Client: Which surface of the target does this antibody Fv cover?

Consultant: The target is the small ubiquitin-related modifier, SUMO. The Fv covers a strand, the helix beside it and the loop that follows, a patch of hydrophobic side chains bordered by lysine and arginine. All structures and outcomes here are predictions from models, and none has been tested experimentally.

Client: The target sequence is: MADEKPKEGVKTENNEHINLKVAGQDGSVVQFKIKRHTPLSKLMKAYCERQGLSMRQIRFRFDGQPINETDTPSQLEMEDEDTIDVFQQQTGGSAL

The starting Fv is: VH: EVQLVQSGAEVKKPGASVKVSCKASGYTFEDYNMHWVRQAPGQGLEWIGYIIIDFEVKTYARKFQGRVTMTADTSTSTVYMELSSLRSEDTAVYYCARTLGEGITGLGYWGQGTLVTVSS VL: DVQVTQSPSSLSASVGDRVTITCRSSQSARFYDGIDYLSWYLHKPGKAPQLLIYEASNRASGVPDRFSGSGSGTDFTLTISSLQPEDFATYYCQQARSYPYTFGQGTKVEIK

The two are predicted to dock like this:
Amino acid sequence: MADEKPKEGVKTENNEHINLKVAGQDGSVVQFKIKRHTPLSKLMKAYCERQGLSMRQIRFRFDGQPINETDTPSQLEMEDEDTIDVFQQQTGGSAL
Amino acid sequence: EVQLVQSGAEVKKPGASVKVSCKASGYTFEDYNMHWVRQAPGQGLEWIGYIIIDFEVKTYARKFQGRVTMTADTSTSTVYMELSSLRSEDTAVYYCARTLGEGITGLGYWGQGTLVTVSS
Amino acid sequence: DVQVTQSPSSLSASVGDRVTITCRSSQSARFYDGIDYLSWYLHKPGKAPQLLIYEASNRASGVPDRFSGSGSGTDFTLTISSLQPEDFATYYCQQARSYPYTFGQGTKVEIK
């Protein structure tokens, strides 16, 4: 209920972009500056390229919910400094 | 045609900072990563780090962690590398370099280099 | 850090000679996608480096056919099939599998 109204003291001068943290299970954090309408699949792809990971080997969650390929920060109601959590998937030991 | 044009030579004293610019043209600036590489006199090439411009994600070699900052200004298509707490061993030619293509790590396009001299 | 060692450190050769430079990486340059992230560069004093080979064996656009790359994993080779006067330069390999993206120490090629 209290979150239905915009806070009047919040400046929106830079709300085209927000900063998101991508946190790995090892405690690592990578910060992405992303537009509110950019598909999060772009961020997930860039994260995987930087970390040397396959997108098929990991899962991304926001507030405990899976992030779908077409989701945007706006659609998931993400705010500046929100965190995306990354989990490794073990699907029969492909790395083994 | 892809062009990377760097700022001019700099002379600095130990302990100072230097900020080198790299202005890009001839392509969509945000689509490609930008790397920085240096060569000290009589030495080989040394990778400093890179920036994923589209997301402002920076990755630095551990040797430079804490002293280097890479930034990008999309409005001017310019990448900056700032190196602080300069020492004499930081004397080098500094290059910006763009990857050859999306998903390729080979550095296909290079700036002309910027000589930074650190002397007392 | 991944160490990258080139051999030899320098060489002298005549125009027309076949030149071979090796590059050894202390850790594999092969990513799980099956690609070896190993590049070769040519560098002349006063000029920016020039990419010759990427992904171990792919020649960059505009690079003459006399340049070729081979190898996989930890061992790579740059071959110049017939050395030309403009090939006098220092050559570097670079691995880009693991941070930092380490260059070899360089191989200086001098023409007799």

How do they meet?

Consultant: Numbering runs sequentially along each chain, without an antibody scheme. In CDR-H2, heavy-chain F55 lies among target F32, I34, K42, L43 and A46, and its backbone hydrogen-bonds to that of target K33. Heavy-chain D54 and E56 form salt bridges with target K42 and K33, respectively. Heavy-chain T59 and light-chain Y99 engage target R50, while light-chain F31 and Y32 cover the target loop from G52 to S54. Each design is compared with the best so far, the template.

Client: For the light-chain F31H/Y32P variant, which way does predicted binding move?

Consultant: Sharply upward, and this design becomes the template. In CDR-L1, H31 keeps the phenylalanine's contact with target G52 and adds L53. P32 gives up the tyrosine's hydrogen bond to the target L53 backbone and its packing against L53 and S54, and meets target Q57 instead. A smaller polar ring beside a rigid proline may fit this loop better, but neither substitution can be credited alone.

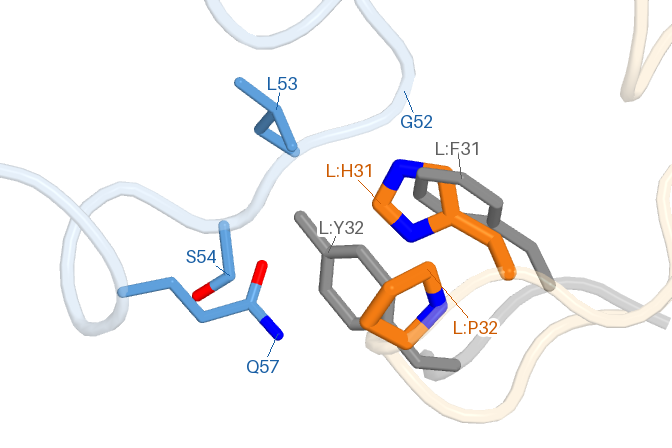
Light-chain F31H/Y32P is shown with old side chains in gray, new ones in orange, and target G52, L53, S54 and Q57 in blue. Dashes in these pictures mark polar contacts in a single prediction; the text follows the consensus of the predictions, so the two can differ.

Client: Is heavy-chain F55W expected to enhance or reduce affinity?

Consultant: It is expected to reduce it greatly. Phenylalanine fits between the target's strand and helix, whereas the tryptophan design has no reliable bound arrangement. The double ring may be too large for that groove, though there are no new contacts to confirm this.

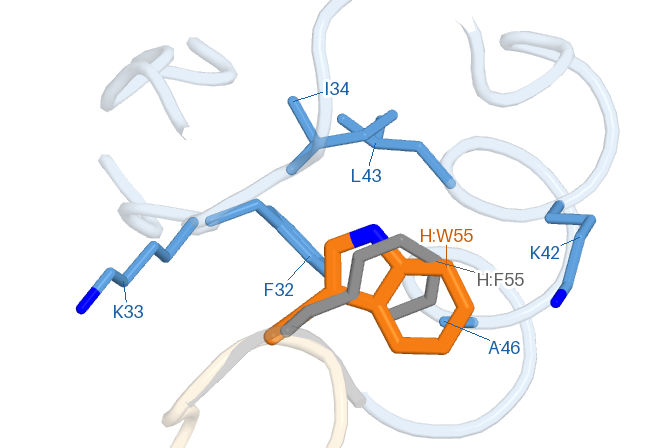
Heavy-chain F55W is shown with target F32, K33, I34, K42, L43 and A46.

Client: Is the predicted effect of heavy-chain T59Y/light-chain Y99F on affinity positive, negative or null?

Consultant: Strongly negative. In the template, both residues rest against target R50 and hydrogen-bond to it, with Y99, in CDR-L3, reaching its backbone. The variant cannot be placed with confidence. Added bulk at heavy-chain 59, the missing hydroxyl at light-chain 99, or both could be responsible.

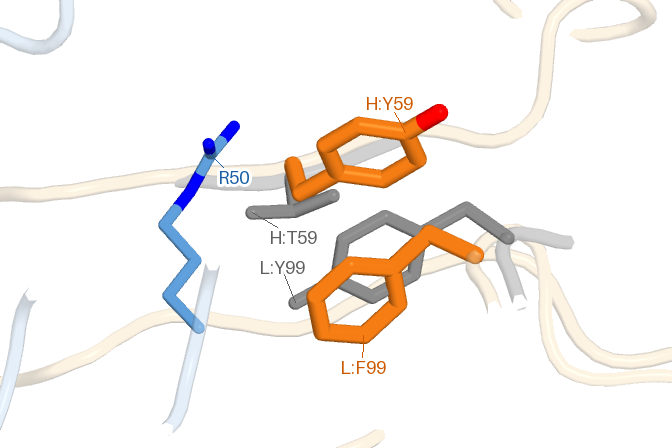
Heavy-chain T59Y/light-chain Y99F is laid onto the template's pose beside target R50.

Client: In which direction does light-chain P32H/R97N take binding?

Consultant: Downward: modelled binding deteriorates. H32 trades the proline's contact with target Q57 for packing against L53 and S54 and a hydrogen bond to the G52 backbone. In CDR-L3, R97 only grazes target G52, and N97 makes no lasting contact. These contacts do not explain the decline, and the two substitutions cannot be separated.

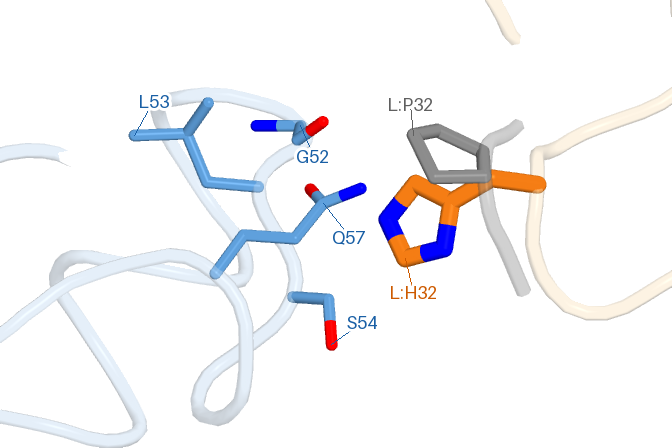
Light-chain P32H is shown with target G52, L53, S54 and Q57.

Client: Should heavy-chain I52Q be affinity-enhancing or affinity-reducing?

Consultant: It is expected to be strongly reducing. This CDR-H2 isoleucine only brushes target A46 and R50, while glutamine hydrogen-bonds to the A46 backbone. Heavy-chain N33 gains a hydrogen bond to target E49 and light-chain H31 reaches target S54, but heavy-chain E56 stops packing against target K33. The new bonds may not repay the cost of taking a polar amide out of water.

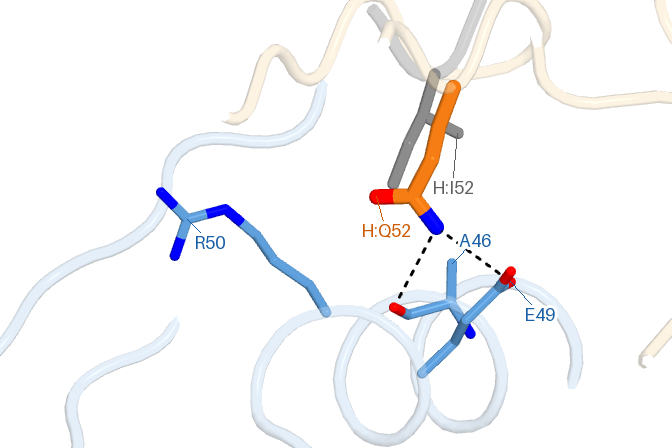
Heavy-chain I52Q is shown with target A46, E49 and R50.

Client: Does heavy-chain F55L have a positive, negative or null effect?

Consultant: A large negative one on predicted affinity. The phenylalanine's contacts across the groove give way to a complex with no dependable geometry. Leucine is also hydrophobic, so the site probably needs the reach and flat shape of the ring as well.

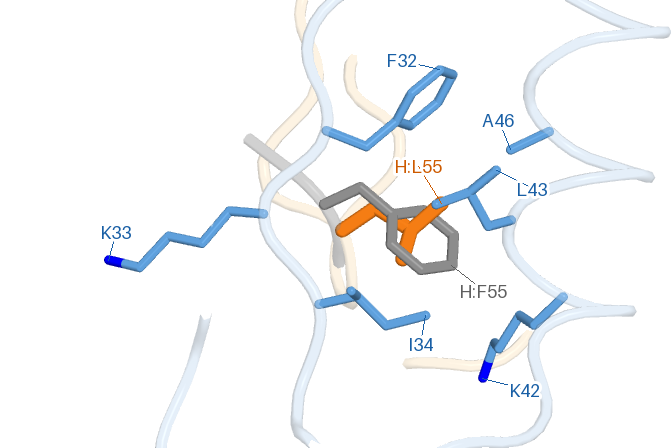
Heavy-chain F55L is shown with target F32, K33, I34, K42, L43 and A46.

Client: For light-chain Y99A, what is the direction of any change?

Consultant: Downward, with weaker binding predicted. Alanine loses the hydrogen bond to the target R50 backbone and hardly reaches that residue. Light-chain H31 gains contact with target S54, and light-chain R97 bonds to the target G52 backbone, but these apparently do not replace the tyrosine.

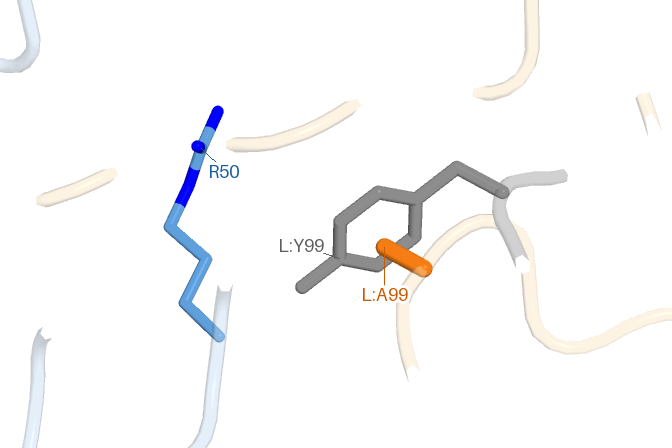
Light-chain Y99A is shown with target R50.

Client: Is heavy-chain D54E expected to enhance affinity or reduce it?

Consultant: It is expected to enhance it, and E54 joins the template. Both acids form a salt bridge with target K42, so the contacts alone do not explain the gain. Glutamate's extra methylene may let the charges pair with less strain.

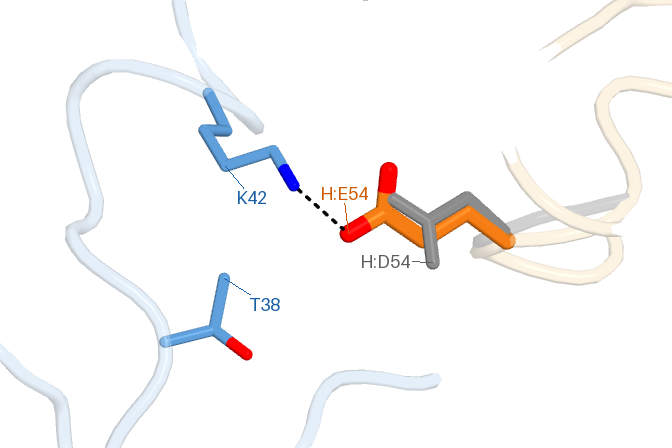
Heavy-chain D54E is shown with target T38 and K42.

Client: Is the effect of light-chain Y99R positive, negative or null?

Consultant: Computed affinity takes a large negative turn. Arginine retains both the packing against target R50 and the bond to its backbone, and light-chain H31 gains contact with target S54. However, it puts a positive charge close to R50, and repulsion plausibly outweighs those contacts.

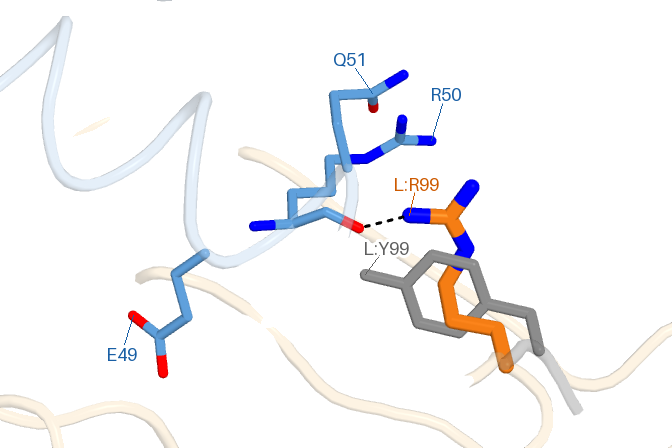
Light-chain Y99R is shown with target E49, R50 and Q51.

Client: Which way does binding go with heavy-chain Y50W?

Consultant: Upward: predicted binding improves, and W50 is carried forward. The CDR-H2 tyrosine scarcely meets target R50, whereas tryptophan lies against both E49 and R50. Heavy-chain I52 also settles against target A46. The broader ring seems to fill spare room along the helix.

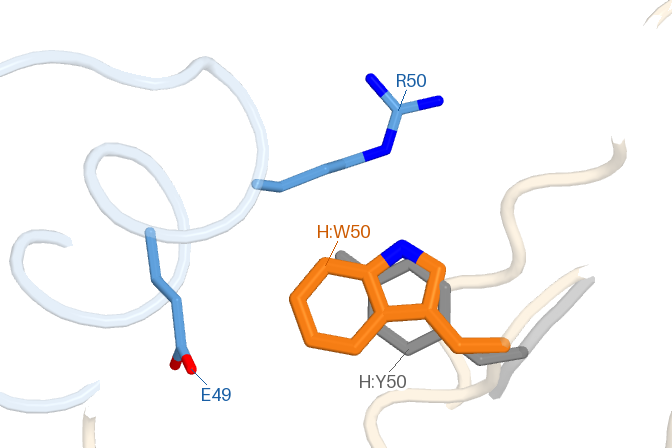
Heavy-chain Y50W is shown with target E49 and R50.

Client: Would heavy-chain I52Y be enhancing or reducing?

Consultant: It is expected to reduce affinity greatly. Tyrosine contacts target A46 just as isoleucine does, so no lost contact accounts for this. A bulky ring may fit poorly so close to the helix.

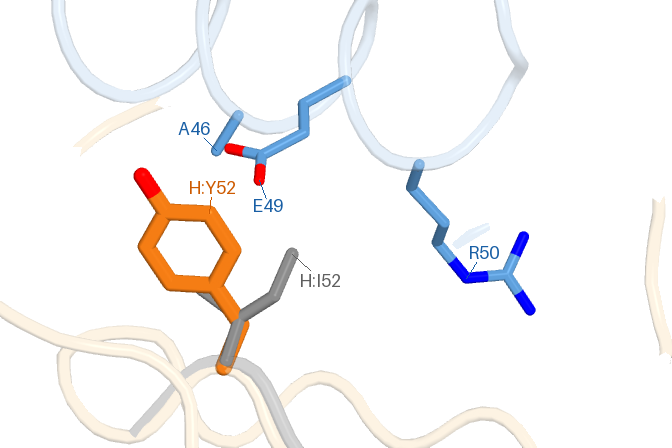
Heavy-chain I52Y is shown with target A46, E49 and R50.

Client: Is heavy-chain W50Y/light-chain Y99F positive, negative or null for affinity?

Consultant: Negative, by prediction. Returning to tyrosine at heavy-chain 50 loses the packing against target E49 and most of that against R50, and heavy-chain I52 loses its hold on target A46. Light-chain F99 still lies against R50 but cannot bond to its backbone. Because this design undoes a favorable substitution, the separate cost of removing the hydroxyl is unclear.

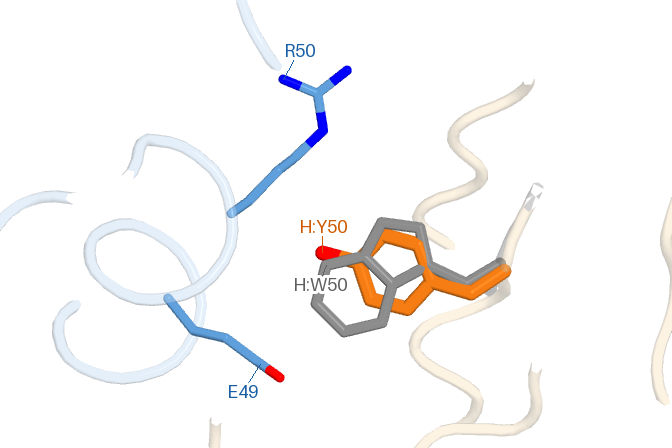
Heavy-chain W50Y is shown with target E49 and R50.

Client: For heavy-chain I52F/light-chain H31Q, does binding move up, down or neither?

Consultant: Steeply down in the model. Heavy-chain F52 keeps contact with target A46 and adds E49. In this template, light-chain H31 covers target G52, L53 and S54 and bonds to the L53 backbone, while Q31 merely skims G52. Crowding at the helix and a looser grip on the loop could each contribute.

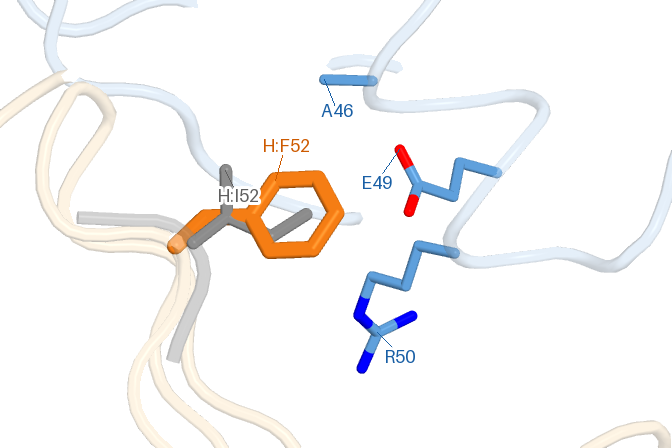
Heavy-chain I52F is shown with target A46, E49 and R50.

Client: Is heavy-chain F55Y likely to enhance or reduce affinity?

Consultant: It is expected to reduce it. Tyrosine keeps the backbone bond to target K33 and most of the groove contacts, but loses L43. Heavy-chain I52 also loses its packing against target A46, and heavy-chain E54 its salt bridge with target K42. The hydroxyl may keep the ring from seating fully, shifting its neighbors.

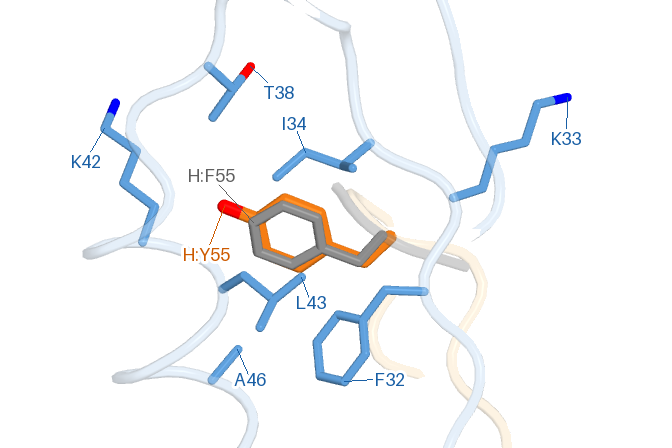
Heavy-chain F55Y is shown with target F32, K33, I34, T38, K42, L43 and A46.

Client: And is the effect of heavy-chain F55Y/light-chain Y99M positive, negative or null?

Consultant: Strongly negative for predicted affinity. Heavy-chain Y55 now lacks contact with both target K42 and L43, and the same heavy-chain I52 and E54 interactions disappear. Light-chain M99 touches target R50 without bonding to its backbone. The drop exceeds that for F55Y alone, suggesting that methionine adds a cost of its own.

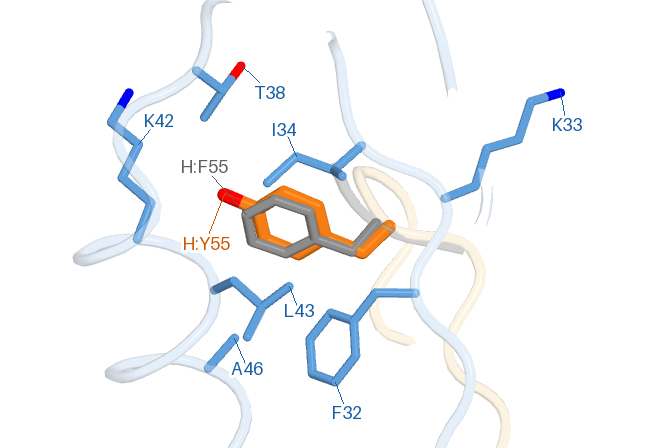
Heavy-chain F55Y from the paired substitution is shown with target F32, K33, I34, T38, K42, L43 and A46.

Client: Which design ranks highest overall?

Consultant: The one combining heavy-chain Y50W/D54E with light-chain F31H/Y32P. It is predicted to bind far better than the start, and its interface is modelled with confidence.

Its sequence is: VH: EVQLVQSGAEVKKPGASVKVSCKASGYTFEDYNMHWVRQAPGQGLEWIGWIIIEFEVKTYARKFQGRVTMTADTSTSTVYMELSSLRSEDTAVYYCARTLGEGITGLGYWGQGTLVTVSS VL: DVQVTQSPSSLSASVGDRVTITCRSSQSARHPDGIDYLSWYLHKPGKAPQLLIYEASNRASGVPDRFSGSGSGTDFTLTISSLQPEDFATYYCQQARSYPYTFGQGTKVEIK

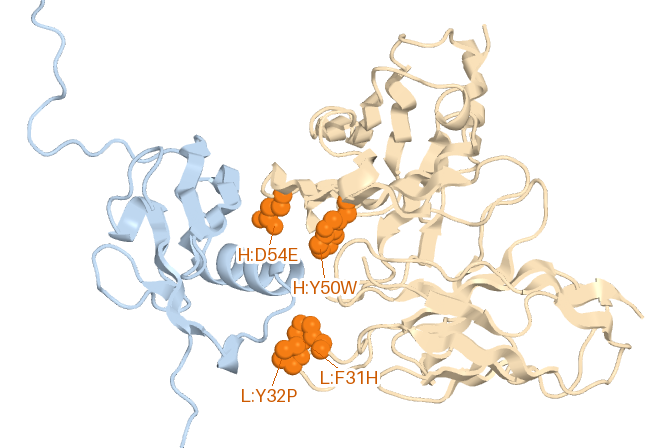
The whole complex is shown with the target in pale blue, the binder in pale orange and the side chains that differ from the start as orange spheres.

Client: What does this target want from a binder?

Consultant: The predictions favor phenylalanine at heavy-chain 55 in the groove between strand and helix, flanked by glutamates at 54 and 56 that pair with target K42 and K33. Along the helix, they favor a broad tryptophan at heavy-chain 50 and a compact, nonpolar isoleucine at 52. Target R50 is best served by tyrosine at light-chain 99, which offers both packing and a bond to its backbone, alongside heavy-chain T59. Over the target loop, histidine and proline at light-chain 31 and 32 are favored as a pair.

They argue against a larger, aliphatic or hydroxyl-bearing replacement at heavy-chain 55, a polar or aromatic residue at heavy-chain 52, and a tiny or positively charged one at light-chain 99. An extra hydrogen bond is not enough to improve predicted binding here; the side chain's shape and charge also seem to need to suit the site.